Designing a minibinder against an AcrR family regulator

The target is an AcrR family transcriptional regulator. Its binding site is mostly helical, with a few loop residues, and mixes nonpolar and charged side chains.

Target sequence: MATVEKVTEKTSSRAILLRAAADLMIERGTIEVSLNEIAQRSQLNSALVKYYFGSKNGLMLALVEDVLGPGLEQLKGLVEMDLPVVEKLKLHIKGIINVYFRYPFVNRLIHAMLMEQELAIKVSEKISKPLAETQRQLLQQGMDSGQFKHIDPMMFYFIVLGACDQLFFGQHVLNHAFGIERIDEDLKRAYTNALLDMVLGGILTEEGQRA

Starting binder, 70 residues: MSRRSRRDEIRLKDAIAFLKWVFKLFGDDDDEDMEMIKRVHRALLKQIPEEDREILRDVYNDLKEYYRNR

Backbone model:
Amino acid sequence: MATVEKVTEKTSSRAILLRAAADLMIERGTIEVSLNEIAQRSQLNSALVKYYFGSKNGLMLALVEDVLGPGLEQLKGLVEMDLPVVEKLKLHIKGIINVYFRYPFVNRLIHAMLMEQELAIKVSEKISKPLAETQRQLLQQGMDSGQFKHIDPMMFYFIVLGACDQLFFGQHVLNHAFGIERIDEDLKRAYTNALLDMVLGGILTEEGQRA
Amino acid sequence: MSRRSRRDEIRLKDAIAFLKWVFKLFGDDDDEDMEMIKRVHRALLKQIPEEDREILRDVYNDLKEYYRNR
């Protein structure tokens, strides 16, 4: 077998449609894209969108799963990796922020889906629950080693994900209250460092600070 | 003193997938992110079978060159 890319040379129409949706949302800076626009961008029949996703809601859920799935796999990998647990926590938080920085539409999709009861249930089951469980495993490693204070994994999930998300949701506040026109690499790094200082200052024991 | 719990082996395919992911997110970034990627690579090398380590090194170097030239 040559490369992984060569093995998947017949990239599925499903994957092509998801890529087209993501590219349009990134280019336009909004989640307001139509199924017809996605079909046109992908050069595929618009009937395929209904076939694979059923609806725009189904496409939005599939897109969020596609964007966030690698981040969950990263966290599972970190749990198994032979790295200091404080480094694992830093990598996880940096990873979340980088996903939101590179795919700014994803947090807007999640917020939109959480406003719909059926979609909110699916997001909770397919995304939130497996992420929170894997975070619990990482936190348990830190607590078991004496490097983390006791922390409720549910509190960690909501506080940390909310903080990672808030900057990218607040683009109008940045502009009109703080005079910042866009989130660039320097702002992302400054935000990341500030968030890590706050979280680590609250979670680490003295042993964890010395590690 | 008891031995540390061992996670002696991560499968090569999982290590490669993890490196690809880390480079995708951090590979265009500055020197601090490259140092982080180096630490991840070293940790993965220690946790895969010895016979697979040269393959992972080759993958790392290919990814490093790809993202350096973007």

All structures and binding effects described here are computed, not measured. Each candidate is made from the reference, the best design so far, and compared with it. Changes are always in the binder and carry forward only when a candidate becomes the reference.

1. What do W21→Y and M36→V do? In helix 1, W21 lies against target P70, G71 and Q74; in helix 2, M36 meets target L91 and K94. Prediction: The candidate is expected to bind worse. Y21 keeps the same partners and hydrogen-bonds to the G71 backbone, and binder L25 gains contact with target N98, but V36 no longer reaches K94. Either smaller side chain may cover the surface less well.

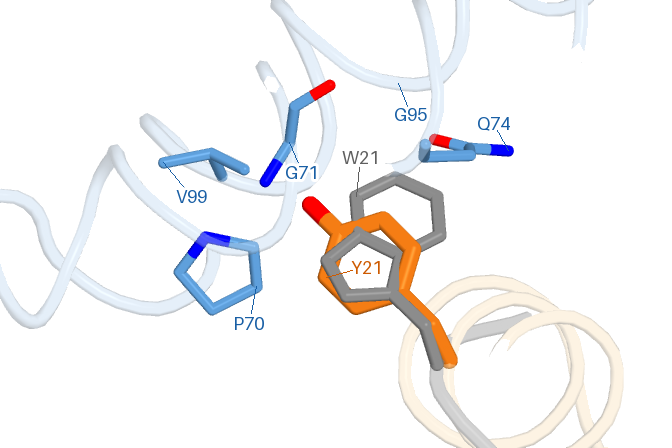
W21→Y near target P70, G71 and Q74, with the old side chain gray, the new one orange and target residues blue. Throughout, dashed lines are the polar contacts of just the one model drawn; only those that persist from model to model count as bonds in the text.

2. How do D30→N and A43→L fare? Loop residue D30 forms a salt bridge with target R189, and A43 in helix 2 rests on target M81 and L83. Prediction: Modelled affinity falls. Neutral N30 touches R189 without a salt bridge, L43 keeps only L83, and binder Q47 loses target E80 and M81. The missing charge or crowding by leucine could be responsible.

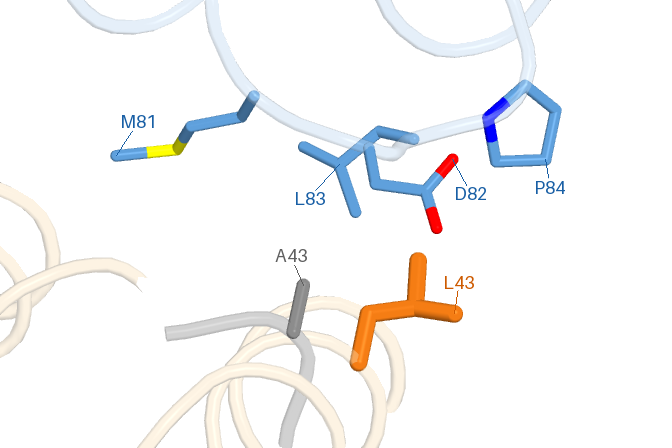
A43→L beside target M81, D82, L83 and P84.

3. What follows from R7→E, at a helix 1 position with no stable target contact? Prediction: Computed affinity is about the same. E7 also has no partner, which probably explains why reversing the charge matters little.

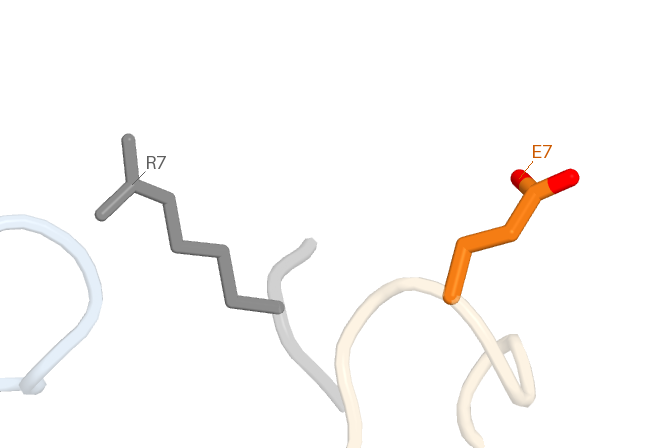
R7→E, with the old binder overlaid on the new pose and no target residue close enough to draw.

4. What about K24→W with D33→I? K24 in helix 1 makes a backbone hydrogen bond to target R102, and D33 in helix 2 pairs with target R189. Prediction: Binding is predicted to be worse. W24 leans on target R102 and Y103, and I33 on target K94. Despite other new contacts, R189 loses its salt bridges to both binder D33 and D30, a plausible cost.

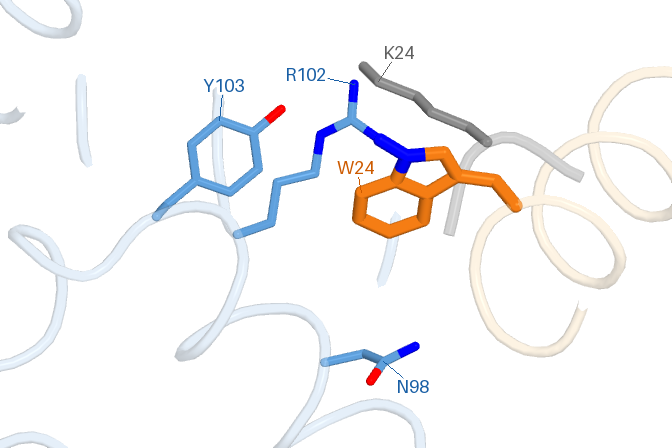
K24→W near target N98, R102 and Y103.

5. What comes of R39→K and K46→R in helix 2? R39 forms a salt bridge with target E87, while K46 has no lasting partner. Prediction: Computed affinity rises, and this becomes the reference. K39 keeps the E87 bridge, and R46 engages target D82 through a salt bridge and a hydrogen bond to its backbone. Binder K24 and L25 add contacts with target Y103 and N98, respectively. Arginine's branched, charged tip may suit D82, though neither change is tested alone.

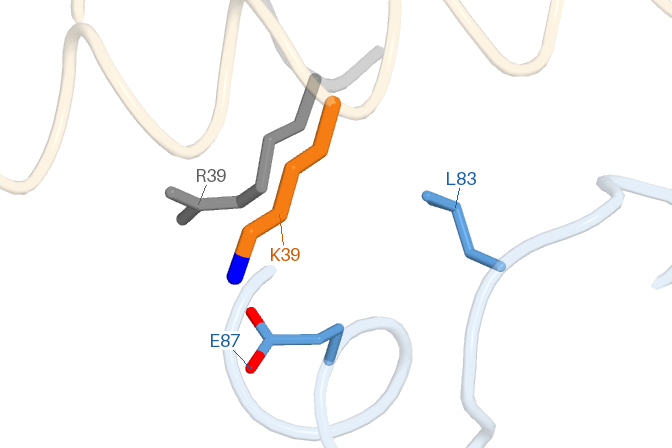
R39→K beside target L83 and E87.

6. How does the binder respond to A17→S and L44→K? A17 in helix 1 grazes target Q74, and L44 in helix 2 sits against target M81. Prediction: It is expected to bind worse. Both contacts persist and others appear elsewhere, but binder Q47 loses its hold on target D82. The contacts do not clearly tie the decline to either change.

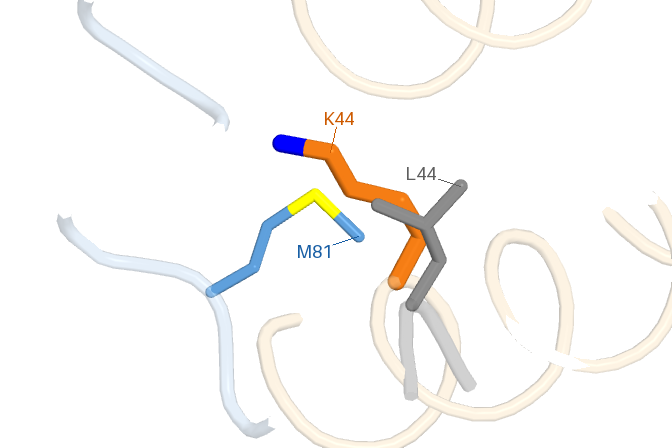
L44→K next to target M81.

7. What is the effect of R42→E, where the helix 2 arginine has no regular target partner? Prediction: Modelled affinity holds steady. E42 likewise stays clear of the target, so its charge seems unimportant.

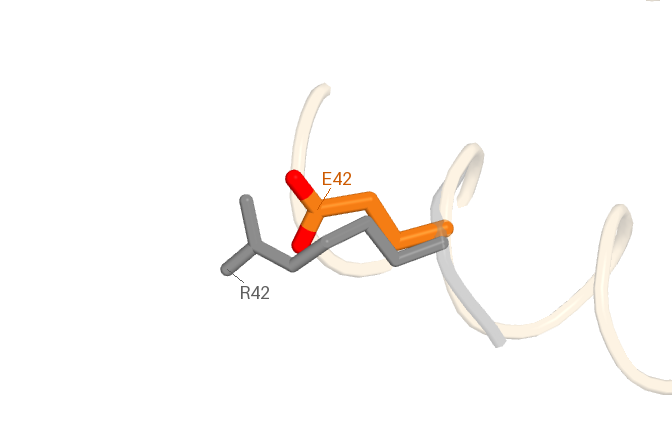
R42→E, with no target residue near enough to show.

8. What happens with L25→V and K39→E? L25 in helix 1 touches target N98 and makes a backbone hydrogen bond to it; K39 pairs with target E87. Prediction: Computed affinity falls. V25 touches N98 without the hydrogen bond, E39 only brushes target L83, and binder K24 loses its bond to target Y103. Glutamate is probably repelled by E87, although valine, shorter and less suited to helices, may contribute.

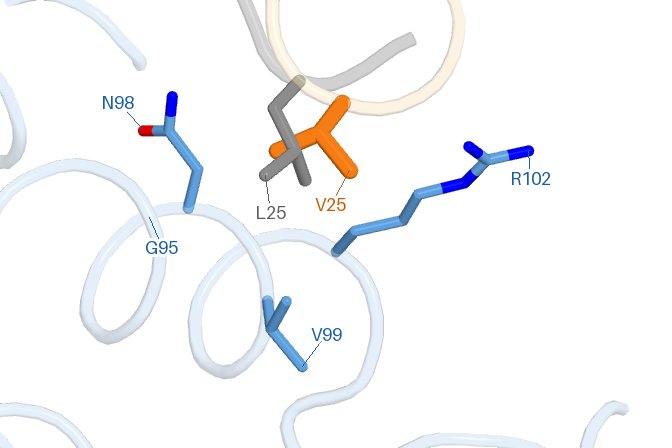
L25→V among target G95, N98, V99 and R102.

9. Where do A17→S and K24→H lead? A17 lightly touches target Q74, while K24 hydrogen-bonds to target Y103 and has a backbone bond to R102. Prediction: The candidate is expected to bind about equally well. S17 hydrogen-bonds to Q74, and H24 preserves both of lysine's bonds, suggesting that histidine can fill the same role.

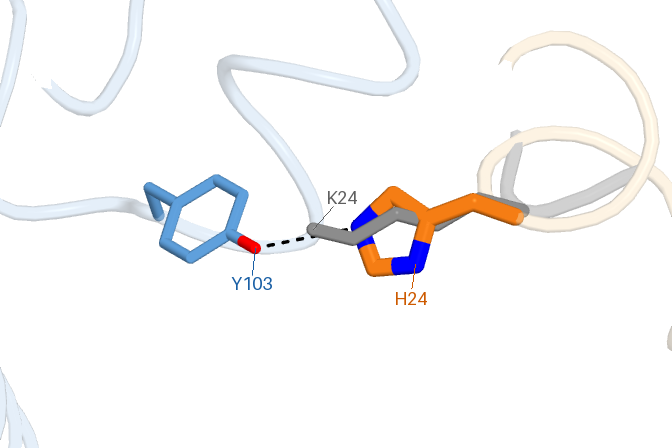
K24→H beside target Y103.

10. And R11→K with K24→H? R11 in helix 1 has no stable contact, and K24 bonds to target R102 and Y103. Prediction: There is little difference in modelled affinity. K11 finds no partner and H24 retains both bonds, apparently leaving the interface intact.

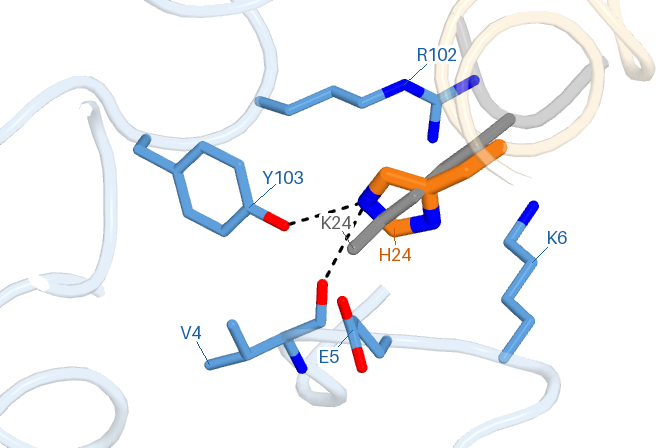
K24→H with target R102 and Y103, along with V4, E5 and K6.

11. What results from D29→G in the loop and E50→P in helix 3? Neither old residue steadily contacts the target in the reference. Prediction: Binding is predicted to be better, making this the reference. G29 skims target R189, P50 has no partner, and binder D33 regains its salt bridge to R189. Glycine may let the loop settle differently, or proline may stiffen its part of the chain; their effects are not separated.

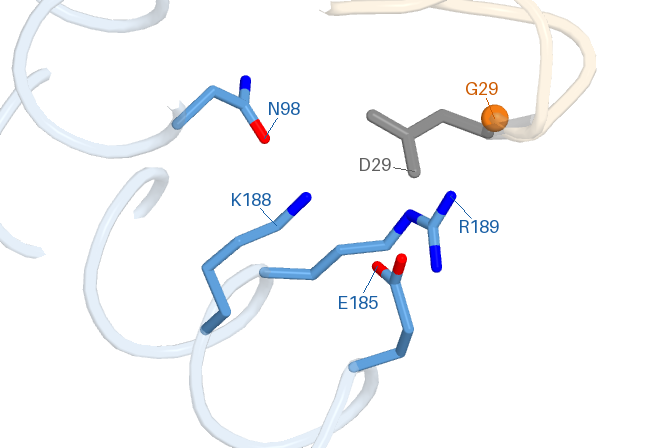
D29→G near target N98, E185, K188 and R189.

12. What do R3→S and A17→S bring? Loop residue R3 has no lasting contact, and A17 just reaches target Q74. Prediction: Computed affinity stays level. S3 remains unengaged, and S17 hydrogen-bonds to Q74, perhaps merely replacing a bond to water.

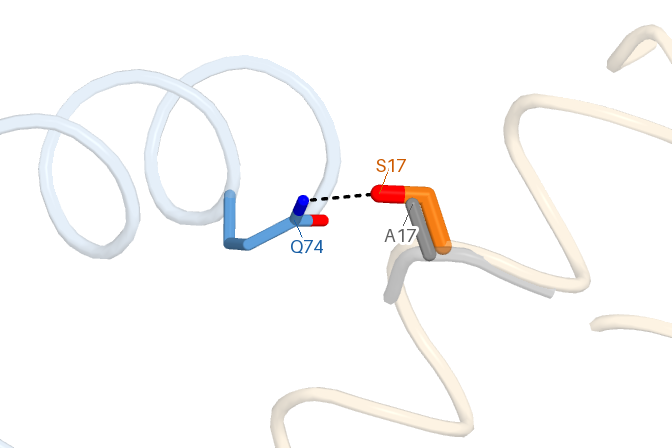
A17→S beside target Q74.

13. How does L44→K fare alone, replacing the leucine that rests on target M81? Prediction: Modelled affinity rises, and the change is carried forward. K44 still lies against M81, presumably through its hydrocarbon stem, and binder F18 gains contact with target G77. A subtle repacking may help. Candidate 6 pairs this change with A17→S on an earlier reference, so its effect appears to depend on context.

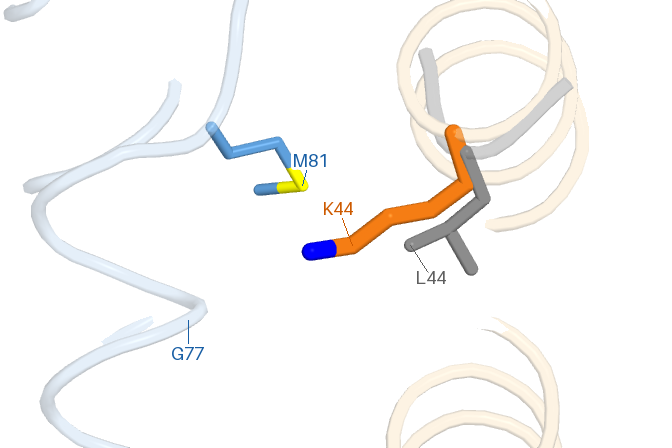
L44→K near target G77 and M81.

14. What about K20→I in helix 1 and D58→H in helix 3, where neither old residue has a steady target partner? Prediction: Expected binding is essentially unchanged. Neither replacement engages the target, which is the likely reason.

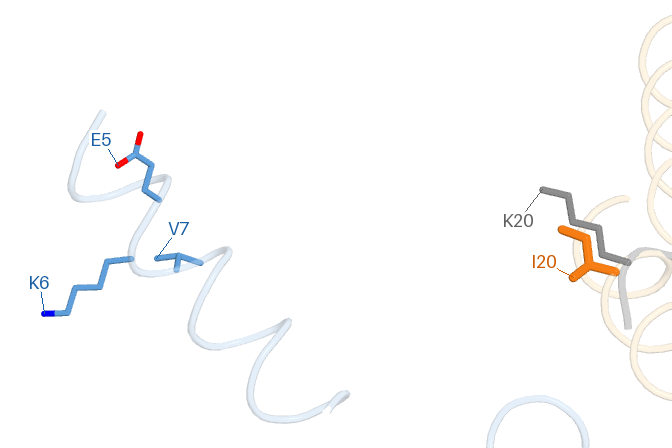
K20→I with target E5, K6 and V7.

15. What follows from A17→E and F26→H in helix 1? A17 brushes target Q74, and F26 nestles against target L91, K94 and N98. Prediction: This candidate is expected to bind worse. E17 hardly engages Q74, H26 keeps L91 and K94 and hydrogen-bonds to N98, and binder K39 loses its bridge to target E87. A more polar ring may suit this patch poorly, though the lost bridge or added charge could also matter.

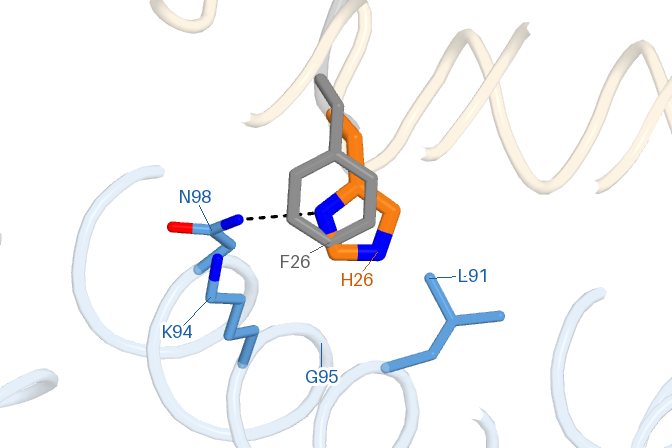
F26→H among target L91, K94, G95 and N98.

16. What does A17→S do by itself, where alanine grazes target Q74? Prediction: Computed affinity remains about the same. S17 hydrogen-bonds to Q74, and binder L25 touches target V99. The new bond probably only repays the cost of displacing water.

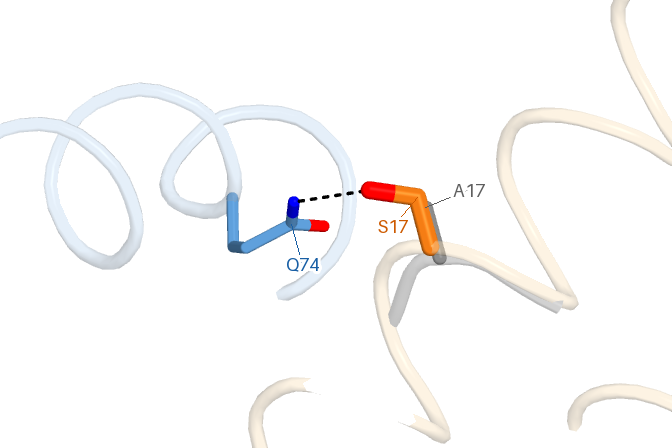
A17→S next to target Q74.

The best design is candidate 13, which carries D29→G, R39→K, L44→K, K46→R and E50→P. It is predicted to bind far better than the starting binder, and its interface is modelled with confidence.

Final sequence: MSRRSRRDEIRLKDAIAFLKWVFKLFGDGDDEDMEMIKKVHRAKLRQIPPEDREILRDVYNDLKEYYRNR

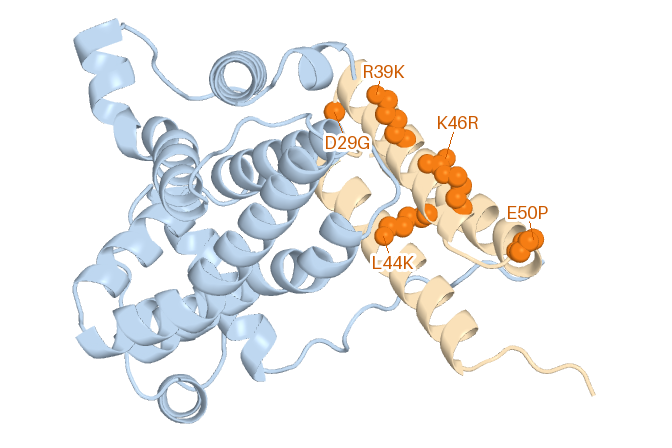
The final complex, with the target pale blue, the binder pale orange and side chains that differ from the start as orange spheres.

What does this target want from a binder? The predictions favor large nonpolar side chains at the center: binder F18 against target L78 and M81, W21 against target P70, Q74 and V99, and F26 and M36 against target L91. Binder V40, a small A43 and the long K44 surround target M81, with lysine favored only in the later background.

Around this core, they favor complementary charges: binder K39 and R46 opposite target E87 and D82, binder D30 and D33 opposite target R189, and binder E32 opposite target K94. Binder K24 and L25 supply backbone hydrogen bonds, with histidine tolerated at 24, while G29 and P50 are favored as a pair.

The predictions argue against removing the acids facing target R189, placing an acid opposite target E87, shrinking binder residues 21, 25, 26 or 36, and adding bulk at 24 or 43, although each warning comes from paired changes. Serine at binder position 17 and charge reversals away from the interface offer no predicted gain.